# Nanobody design against an Azospirillum SirA family protein

The target is a SirA family protein from Azospirillum.

Target sequence: MSDHPLDTKGLQCPLPVLRARKAMKAIAVGDTLTVEATDPGSRKDFPAFCDATGNRLLSVEEVGGVLRFVIERLV

Starting nanobody, numbered sequentially along the chain: QVQLQESGGGLVQPGGSLRLSCAASGSISSIFVMGWYRQAPGKQRELVAAISITGNTYYADSVKGRFTISRDNAKNTVYLQMNSLKPEDTAVYYCTADDLAHDYDYWGQGTQVTVSS

Here is the predicted structure of the unmutated complex.
Amino acid sequence: MSDHPLDTKGLQCPLPVLRARKAMKAIAVGDTLTVEATDPGSRKDFPAFCDATGNRLLSVEEVGGVLRFVIERLV
Amino acid sequence: QVQLQESGGGLVQPGGSLRLSCAASGSISSIFVMGWYRQAPGKQRELVAAISITGNTYYADSVKGRFTISRDNAKNTVYLQMNSLKPEDTAVYYCTADDLAHDYDYWGQGTQVTVSS
């Protein structure tokens, strides 16, 4: 299991989810993707993305206006 | 498979308005993001606007304040309301749908928008 960063700071939703879809394809099942985002719409988009794709949202944090989503690839 | 059918293009004078529609049909359950790209002659294709199923919207800087994307989930249709049209908006406009569960984007055939006097 390894973690893969994805930087989507400054992007308007839904661009971060589109980037995350492509990034998820490039990592192994069981790996995590750590997404940084600044558009507050990401708080709605990423849980919905995980539900739609069958992947697990492990955590959501916000530090200094940056949202950080950790997503485990299950499928 | 997903089929996308665009409509609403045409010829309009500067300052005018058009409303594009794109109806999606077929296996649409995993379509999360829909949007519009455009391509003018001699230019690269650019993303104009996109909308997610959760209602988040993206607009290119060149169209902000003039274009509005909306989605009717019951009809599986997205709309692009284009106001205050300029000659530089002249392009073929393509509807797109992004299948989040698969690495595949669906594209319509395109509809021509021409803004000239």
């Amino acid at each position: 299991m390894s973690d893969h960063p994805l930087d989507t700071k400054g992007l308007q939703c839904p661009l971060p989810v589109l980037r995350a879809r492509k990034a998820m394809k490039a990592i192994a099942v069981g790996d995590t993707l750590t997404v940084e985002a600044t558009d507050p719409g990401s708080r709605k988009d990423f849980p919905a993305f995980c539900d739609a794709t069958g992947n697990r949202l492990l955590s959501v944090e916000e530090v200094g206006g940056v949202l950080r989503f950790v997503i485990e690839r299950l499928v | 498979q997903v089929q996308l059918q665009e409509s609403g293009g045409g010829l309009v004078q500067p300052g005018g308005s058009l409303r594009l529609s794109c109806a999606a049909s077929g296996s649409i359950s995993s379509i999360f993001v829909m949007g519009w790209y455009r391509q003018a002659p001699g230019k690269q294709r650019e993303l104009v606007a996109a909308i997610s199923i959760t209602g988040n919207t993206y607009y290119a800087d060149s169209v902000k304040g003039r274009f509005t994307i909306s989605r009717d989930n019951a009809k599986n249709t997205v709309y692009l309301q284009m106001n205050s049209l300029k000659p530089e908006d002249t392009a073929v406009y393509y509807c797109t749908a992004d299948d989040l569960a698969h690495d595949y984007d669906y594209w319509g055939q395109g509809t021509q928008v021409t803004v000239s006097s």

None of these binders has been made or tested, and every structure and binding effect is a prediction.

## CDR2 and the target's Q12–P14 loop

With the mutation N56S, predicted affinity for the target stays about where it is. In the starting design, CDR2 residue N56 lies against the target's C13 and G41 and hydrogen-bonds to the G41 backbone and to D45. The shorter serine gives up G41 but keeps the C13 contact and the D45 bond, which suggests that G41 is dispensable. The starting design remains the incumbent, the best design so far.

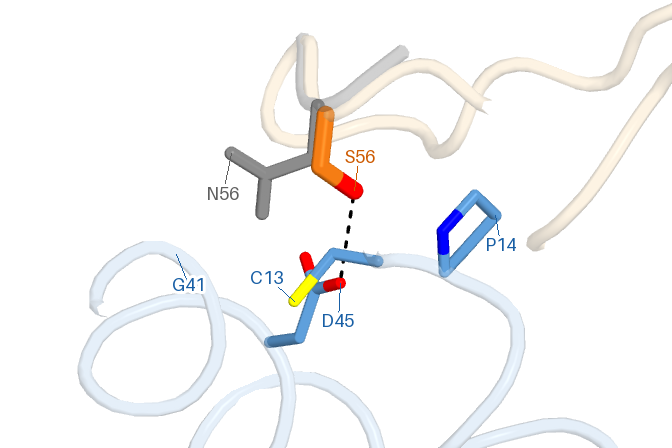
N56S with the old side chain in gray, the new one in orange, and the target's C13, P14, G41 and D45 in blue. Throughout, dashed lines are the polar contacts of just the one model drawn; the text goes by what most predictions agree on, which may be fewer bonds.

Evaluated next, T57I neither helps nor hurts modelled binding. Threonine at this CDR2 position only grazes the target's Q12, C13 and P14, and so does isoleucine. The extra hydrophobic surface apparently finds little to cover, and T57 stays.

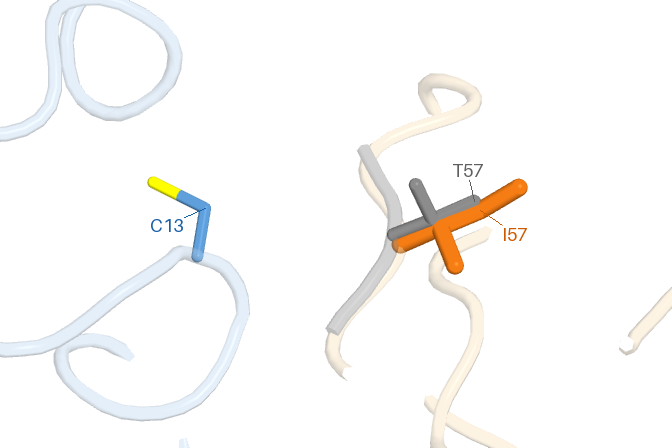
T57I beside the target's C13.

Set against the incumbent, the Y59R mutant is about equal in predicted binding. Both the tyrosine and the arginine sit at the margin of CDR2's footprint, with only a glancing contact to the target's Q12. The new positive charge gains no partner, and the mutation is not kept.

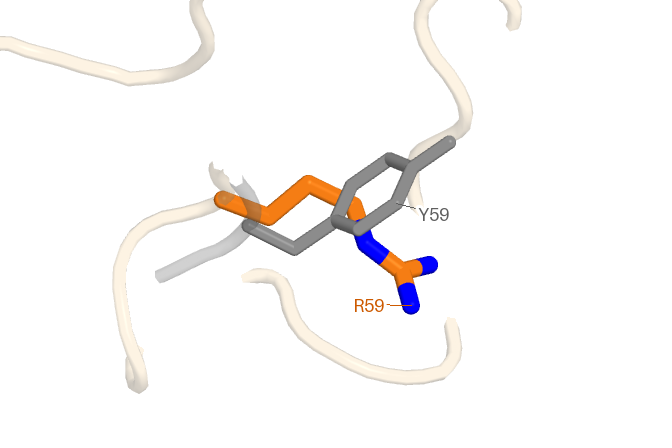
Y59R, with no target residue close enough to be drawn.

## CDR3 against the target's L18 and R21

Introducing D98H is predicted to strengthen binding. D98, in CDR3, rests on the target's L18 and forms a salt bridge with R21. Histidine keeps the L18 contact and loses the bridge. Elsewhere, the binder's F32 gains contact with the target's F49, L100 reaches the target's V17, and the backbone of Y59 hydrogen-bonds to the target's Q12.

A mostly neutral ring may be a better neighbour for leucine than a carboxylate, which is costly to strip of water. The lost bridge may also be expendable, since the binder's D103 and D105 pair with R21 too. This mutant becomes the incumbent.

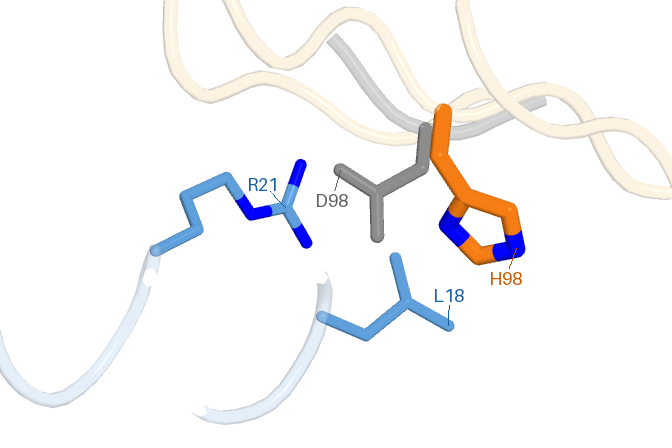
D98H with the target's L18 and R21.

For L100H, the computed result is weaker binding. L100 in CDR3 nestles against the target's V17, R21 and F49, whereas histidine leaves all of them and merely brushes T53. The binder's D103 also loses its close packing with R21. In CDR2, the backbone hydrogen bonds from Y58 to the target's C13 and from Y59 to Q12 disappear. This largely nonpolar patch seems to suit an aliphatic side chain better than a polar ring, so L100 stays.

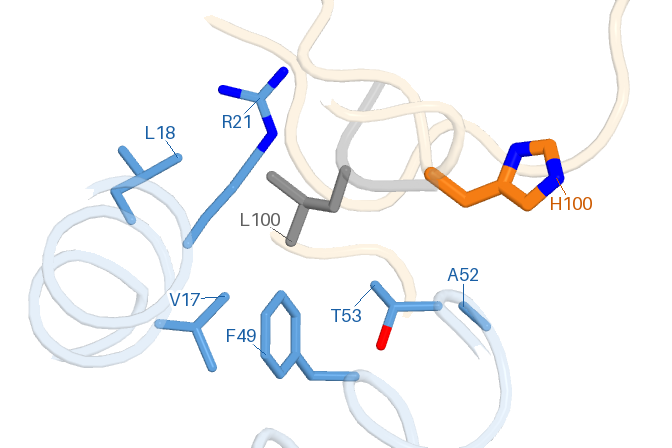
L100H among the target's V17, L18, R21, F49, A52 and T53.

Under H98Y, modelled affinity moves downward. Tyrosine keeps histidine's contact with the target's L18 and adds both packing and a hydrogen bond with R21, while the binder's L100 picks up the target's T53. However, CDR2 loses the Y58 and Y59 backbone bonds, along with the packing of N56 against the target's D45. The longer side chain may shift the whole nanobody, trading local gains for a poorer fit elsewhere.

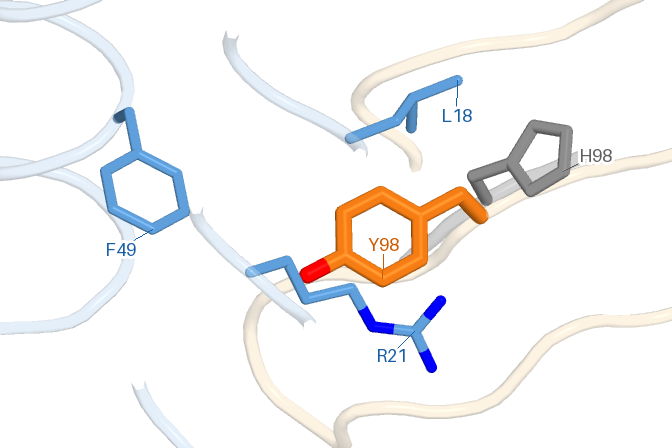
H98Y with the target's L18, R21 and F49.

With H98W, affinity is expected to decrease. Tryptophan touches the target's L18 just as histidine does, without finding a new partner. The binder's F32 loses the target's F49, and the Y58 backbone bond to C13 goes. Taken with the tyrosine result, this suggests that position 98 comfortably holds only a small ring. H98 is retained.

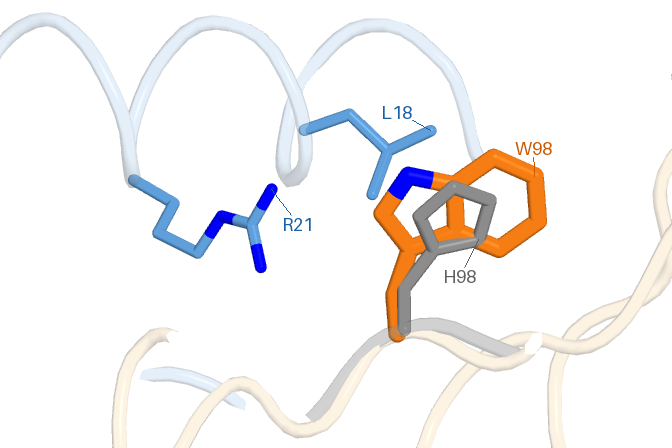
H98W with the target's L18 and R21.

## Around the target's P14 and its basic patch

On evaluation, T57Y hurts predicted binding. Like threonine and isoleucine, tyrosine only skims the target's Q12, C13 and P14. Yet the neighbouring Y58 and Y59 lose their backbone bonds to that loop, and the binder's F32 parts from the target's F49. Isoleucine was tolerated in the starting design, so a bulky ring may be unsettling this strand, though its own contacts do not show how. T57 stays.

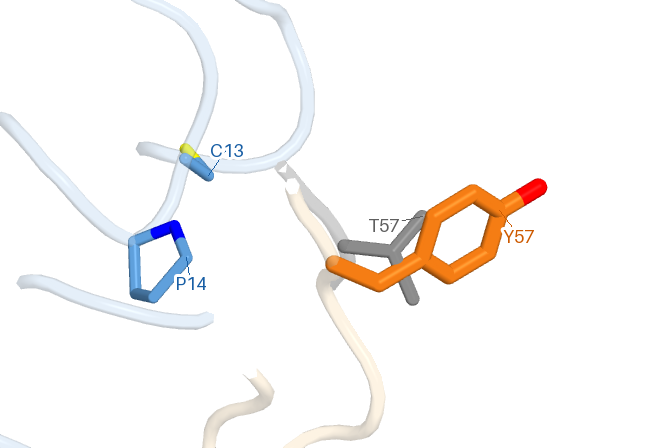
T57Y beside the target's C13 and P14.

Compared with the incumbent, the D103M mutant is inferior in modelled binding. D103 in CDR3 lies against the target's R21 and K25 and forms salt bridges with both. Methionine preserves the packing but cannot pair with either charge. No other contact changes, so the lost charge pairing is the likely cause, and the aspartate is kept.

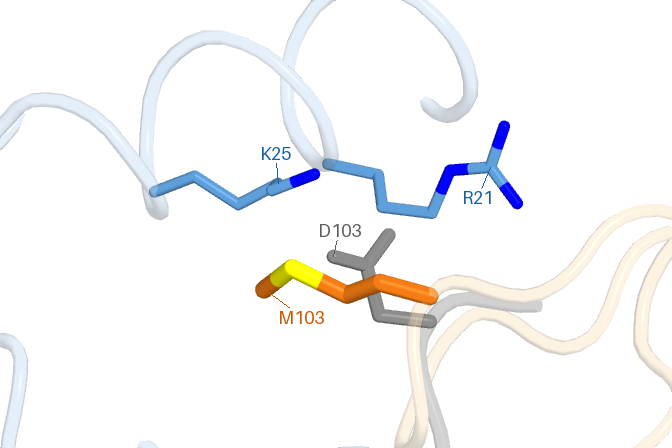
D103M with the target's R21 and K25.

Introducing A50V is expected to lower binding. Alanine and valine at this CDR2 position both meet the target's P14. With valine, though, the Y58 and Y59 backbone bonds are lost, as is the salt bridge from the binder's D103 to the target's K25. The branched side chain probably needs more room than the proline allows and nudges the binder out of place. A50 remains.

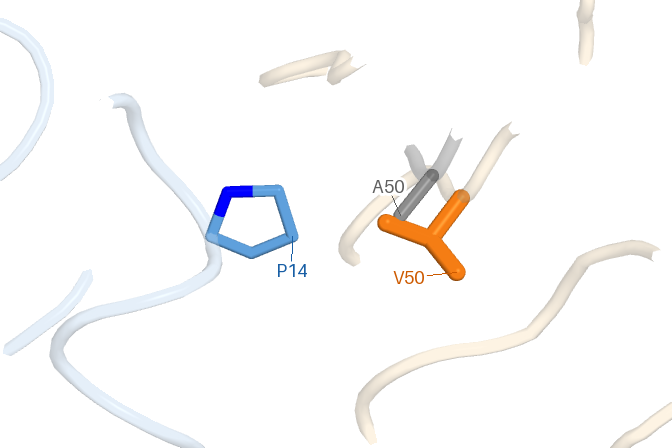
A50V against the target's P14.

Computation gives weaker binding for Y58G. The tyrosine covers the target's Q12 and L15 while its backbone bonds to C13. Glycine preserves that bond but has no side chain to cover anything, and the binder's D103 also packs less closely with the target's R21. The ring therefore appears to contribute in its own right, and Y58 is kept.

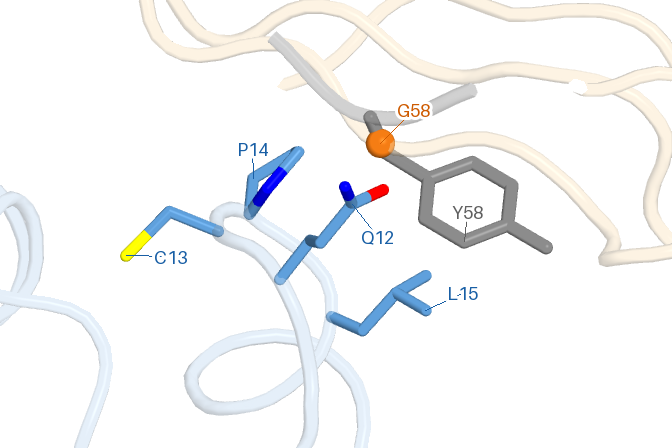
Y58G along the target's Q12, C13, P14 and L15.

Under V33P, predicted affinity falls. V33 in CDR1 sits against the target's P14 and L18, while proline makes only faint contact with P14 and V17. The adjacent F32 loses the target's A48 and F49, and N56 loses its packing with the target's D45, although the binder's I53 gains A48. Proline restricts the backbone and may reshape CDR1, disturbing both of these hydrophobic residues at once. V33 stays.

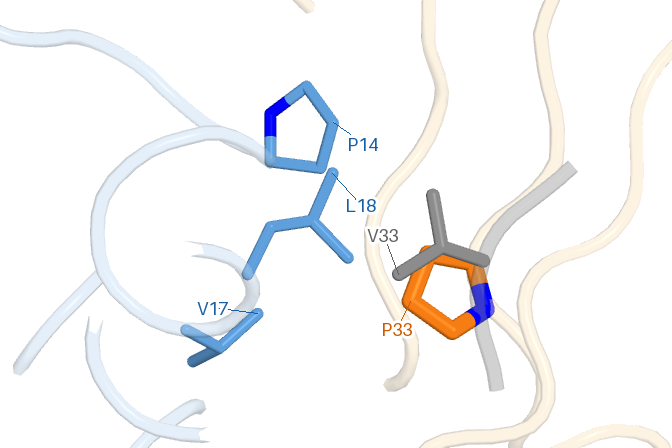
V33P with the target's P14, V17 and L18.

## CDR2 around the target's D45

With T54S, modelled affinity decreases. T54 hydrogen-bonds to the target's D45 and leans on K44. Serine keeps the bond but, lacking threonine's methyl group, loses K44. The contact from the binder's F32 to the target's F49 and the Y59 backbone bond to Q12 also go. The methyl probably helps seat the loop, so a hydroxyl alone is not enough and T54 is retained.

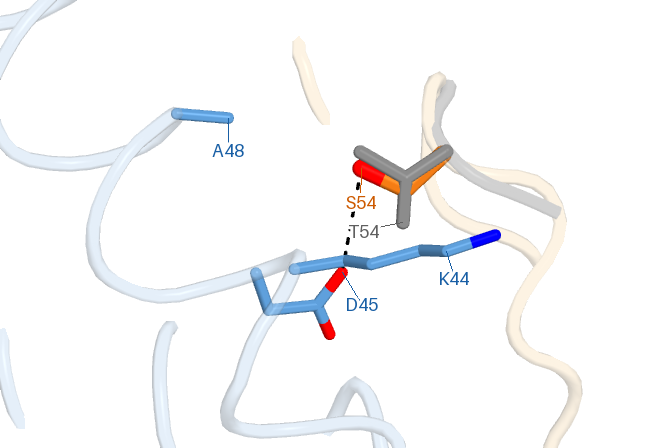
T54S with the target's K44, D45 and A48.

Evaluated again, now in the design carrying H98, N56S helps predicted binding. Serine once more keeps the contact with the target's C13 and the hydrogen bond to D45. It gives up all contact with G41 and asparagine's packing against D45, while the binder's F32 gains the target's A52.

The smaller residue may let the nanobody settle closer to the helix bearing A52, though the contacts do not fully explain the gain. Since this mutation made little difference in the starting design, its value seems to depend on H98. The mutant with S56 and H98 becomes the incumbent.

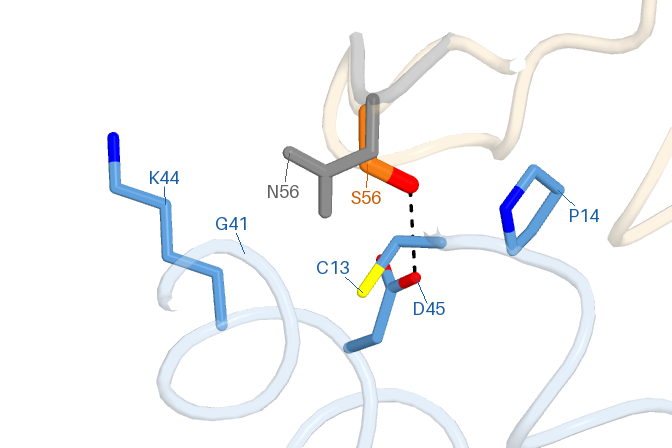
N56S in the H98 design, with the target's C13, P14, G41, K44 and D45.

Set against that incumbent, the S56L mutant is far inferior in predicted binding. Leucine touches more of the target than serine does, reaching C13, G41 and D45, but it cannot hydrogen-bond to D45. The Y58 and Y59 backbone bonds are lost as well. Asparagine and serine both offer the carboxylate a donor, whereas leucine probably shields it from water and gives nothing back. S56 stays.

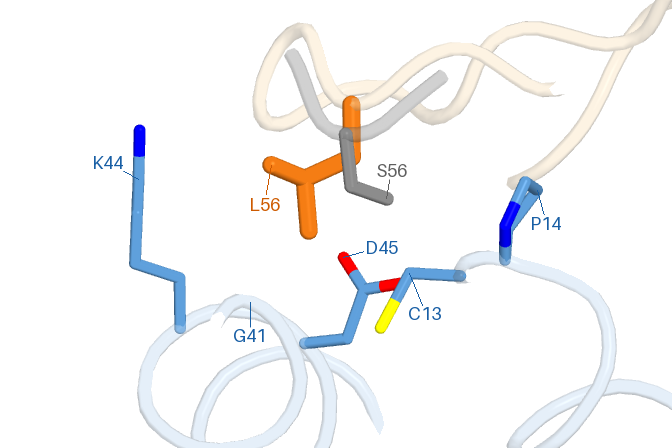
S56L with the target's C13, P14, G41, K44 and D45.

## CDR3 near the target's R21 and K25

Introducing Y104I is predicted to raise binding. Both tyrosine and isoleucine have only a marginal contact with the target's R21, and nothing else changes at the interface, so the contacts do not explain the result. One possibility is an effect on the shape of CDR3, since this residue lies between the salt-bridging D103 and D105. The mutation is carried forward into a new incumbent.

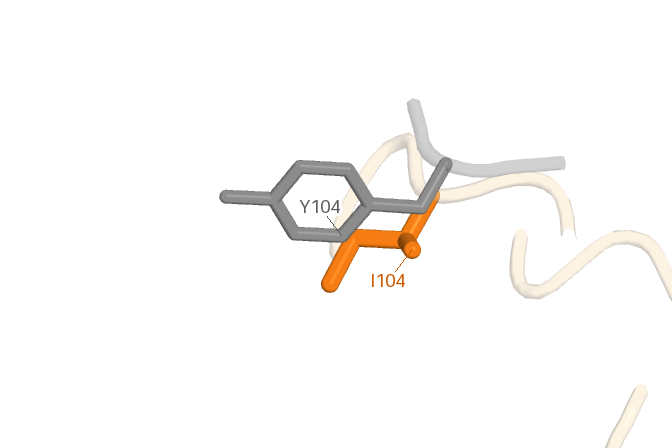
Y104I, with no target residue close enough to be drawn.

For D103G, the computed result is much weaker binding. Glycine loses both the salt bridges and the packing with the target's R21 and K25. A new backbone hydrogen bond from the binder's D99 to R21 does not make up for them. Methionine kept the packing and cost less, although in an earlier incumbent. Both charge and side-chain contact therefore seem to matter, and glycine may also loosen the loop. D103 stays.

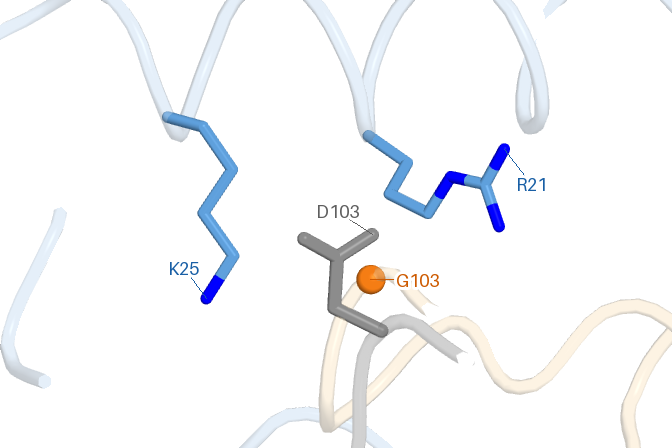
D103G with the target's R21 and K25.

## The complex and the target's preferences

The best design overall carries N56S, D98H and Y104I. It is predicted to bind far better than the starting nanobody, and its interface is modelled with confidence.

Final sequence: QVQLQESGGGLVQPGGSLRLSCAASGSISSIFVMGWYRQAPGKQRELVAAISITGSTYYADSVKGRFTISRDNAKNTVYLQMNSLKPEDTAVYYCTAHDLAHDIDYWGQGTQVTVSS

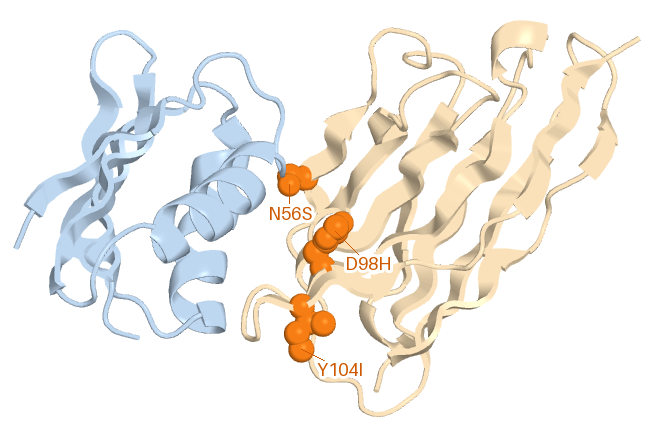
The whole final complex, with the target in pale blue, the binder in pale orange and the side chains that differ from the start as orange spheres.

The predictions favor nonpolar side chains over the target's hydrophobic face. The binder's F32 covers V17, A48, F49 and A52, V33 meets P14 and L18, and L100 lies against V17, R21 and F49. Next to the target's L18, binder position 98 does best with histidine among the residues tried. Isoleucine is preferred to tyrosine at 104, for reasons that remain unclear.

The target's charged residues call for matching partners. Its D45 takes hydrogen bonds from the binder's S52, T54 and S56, with threonine preferred at 54 and serine at 56 once H98 is present. Its R21 and K25 favor an aspartate at binder position 103, supported by D105 at R21. F32, S52 and D105 were never mutated, so their roles rest on modelled contacts alone.

Along the target's Q12–L15 stretch, the models favor a small residue at binder position 50 and the tyrosine ring at 58. The backbone bonds from Y58 to C13 and from Y59 to Q12 are worth watching, because one or both vanish in many of the mutants predicted to be weaker.

The predictions argue against extra bulk at binder position 50, large aromatic rings at 57 and 98, proline at 33 and histidine at 100. Above all, they disfavor replacing the hydrogen-bond donor at 56 with a hydrophobic side chain or stripping away the acidic side chain at 103.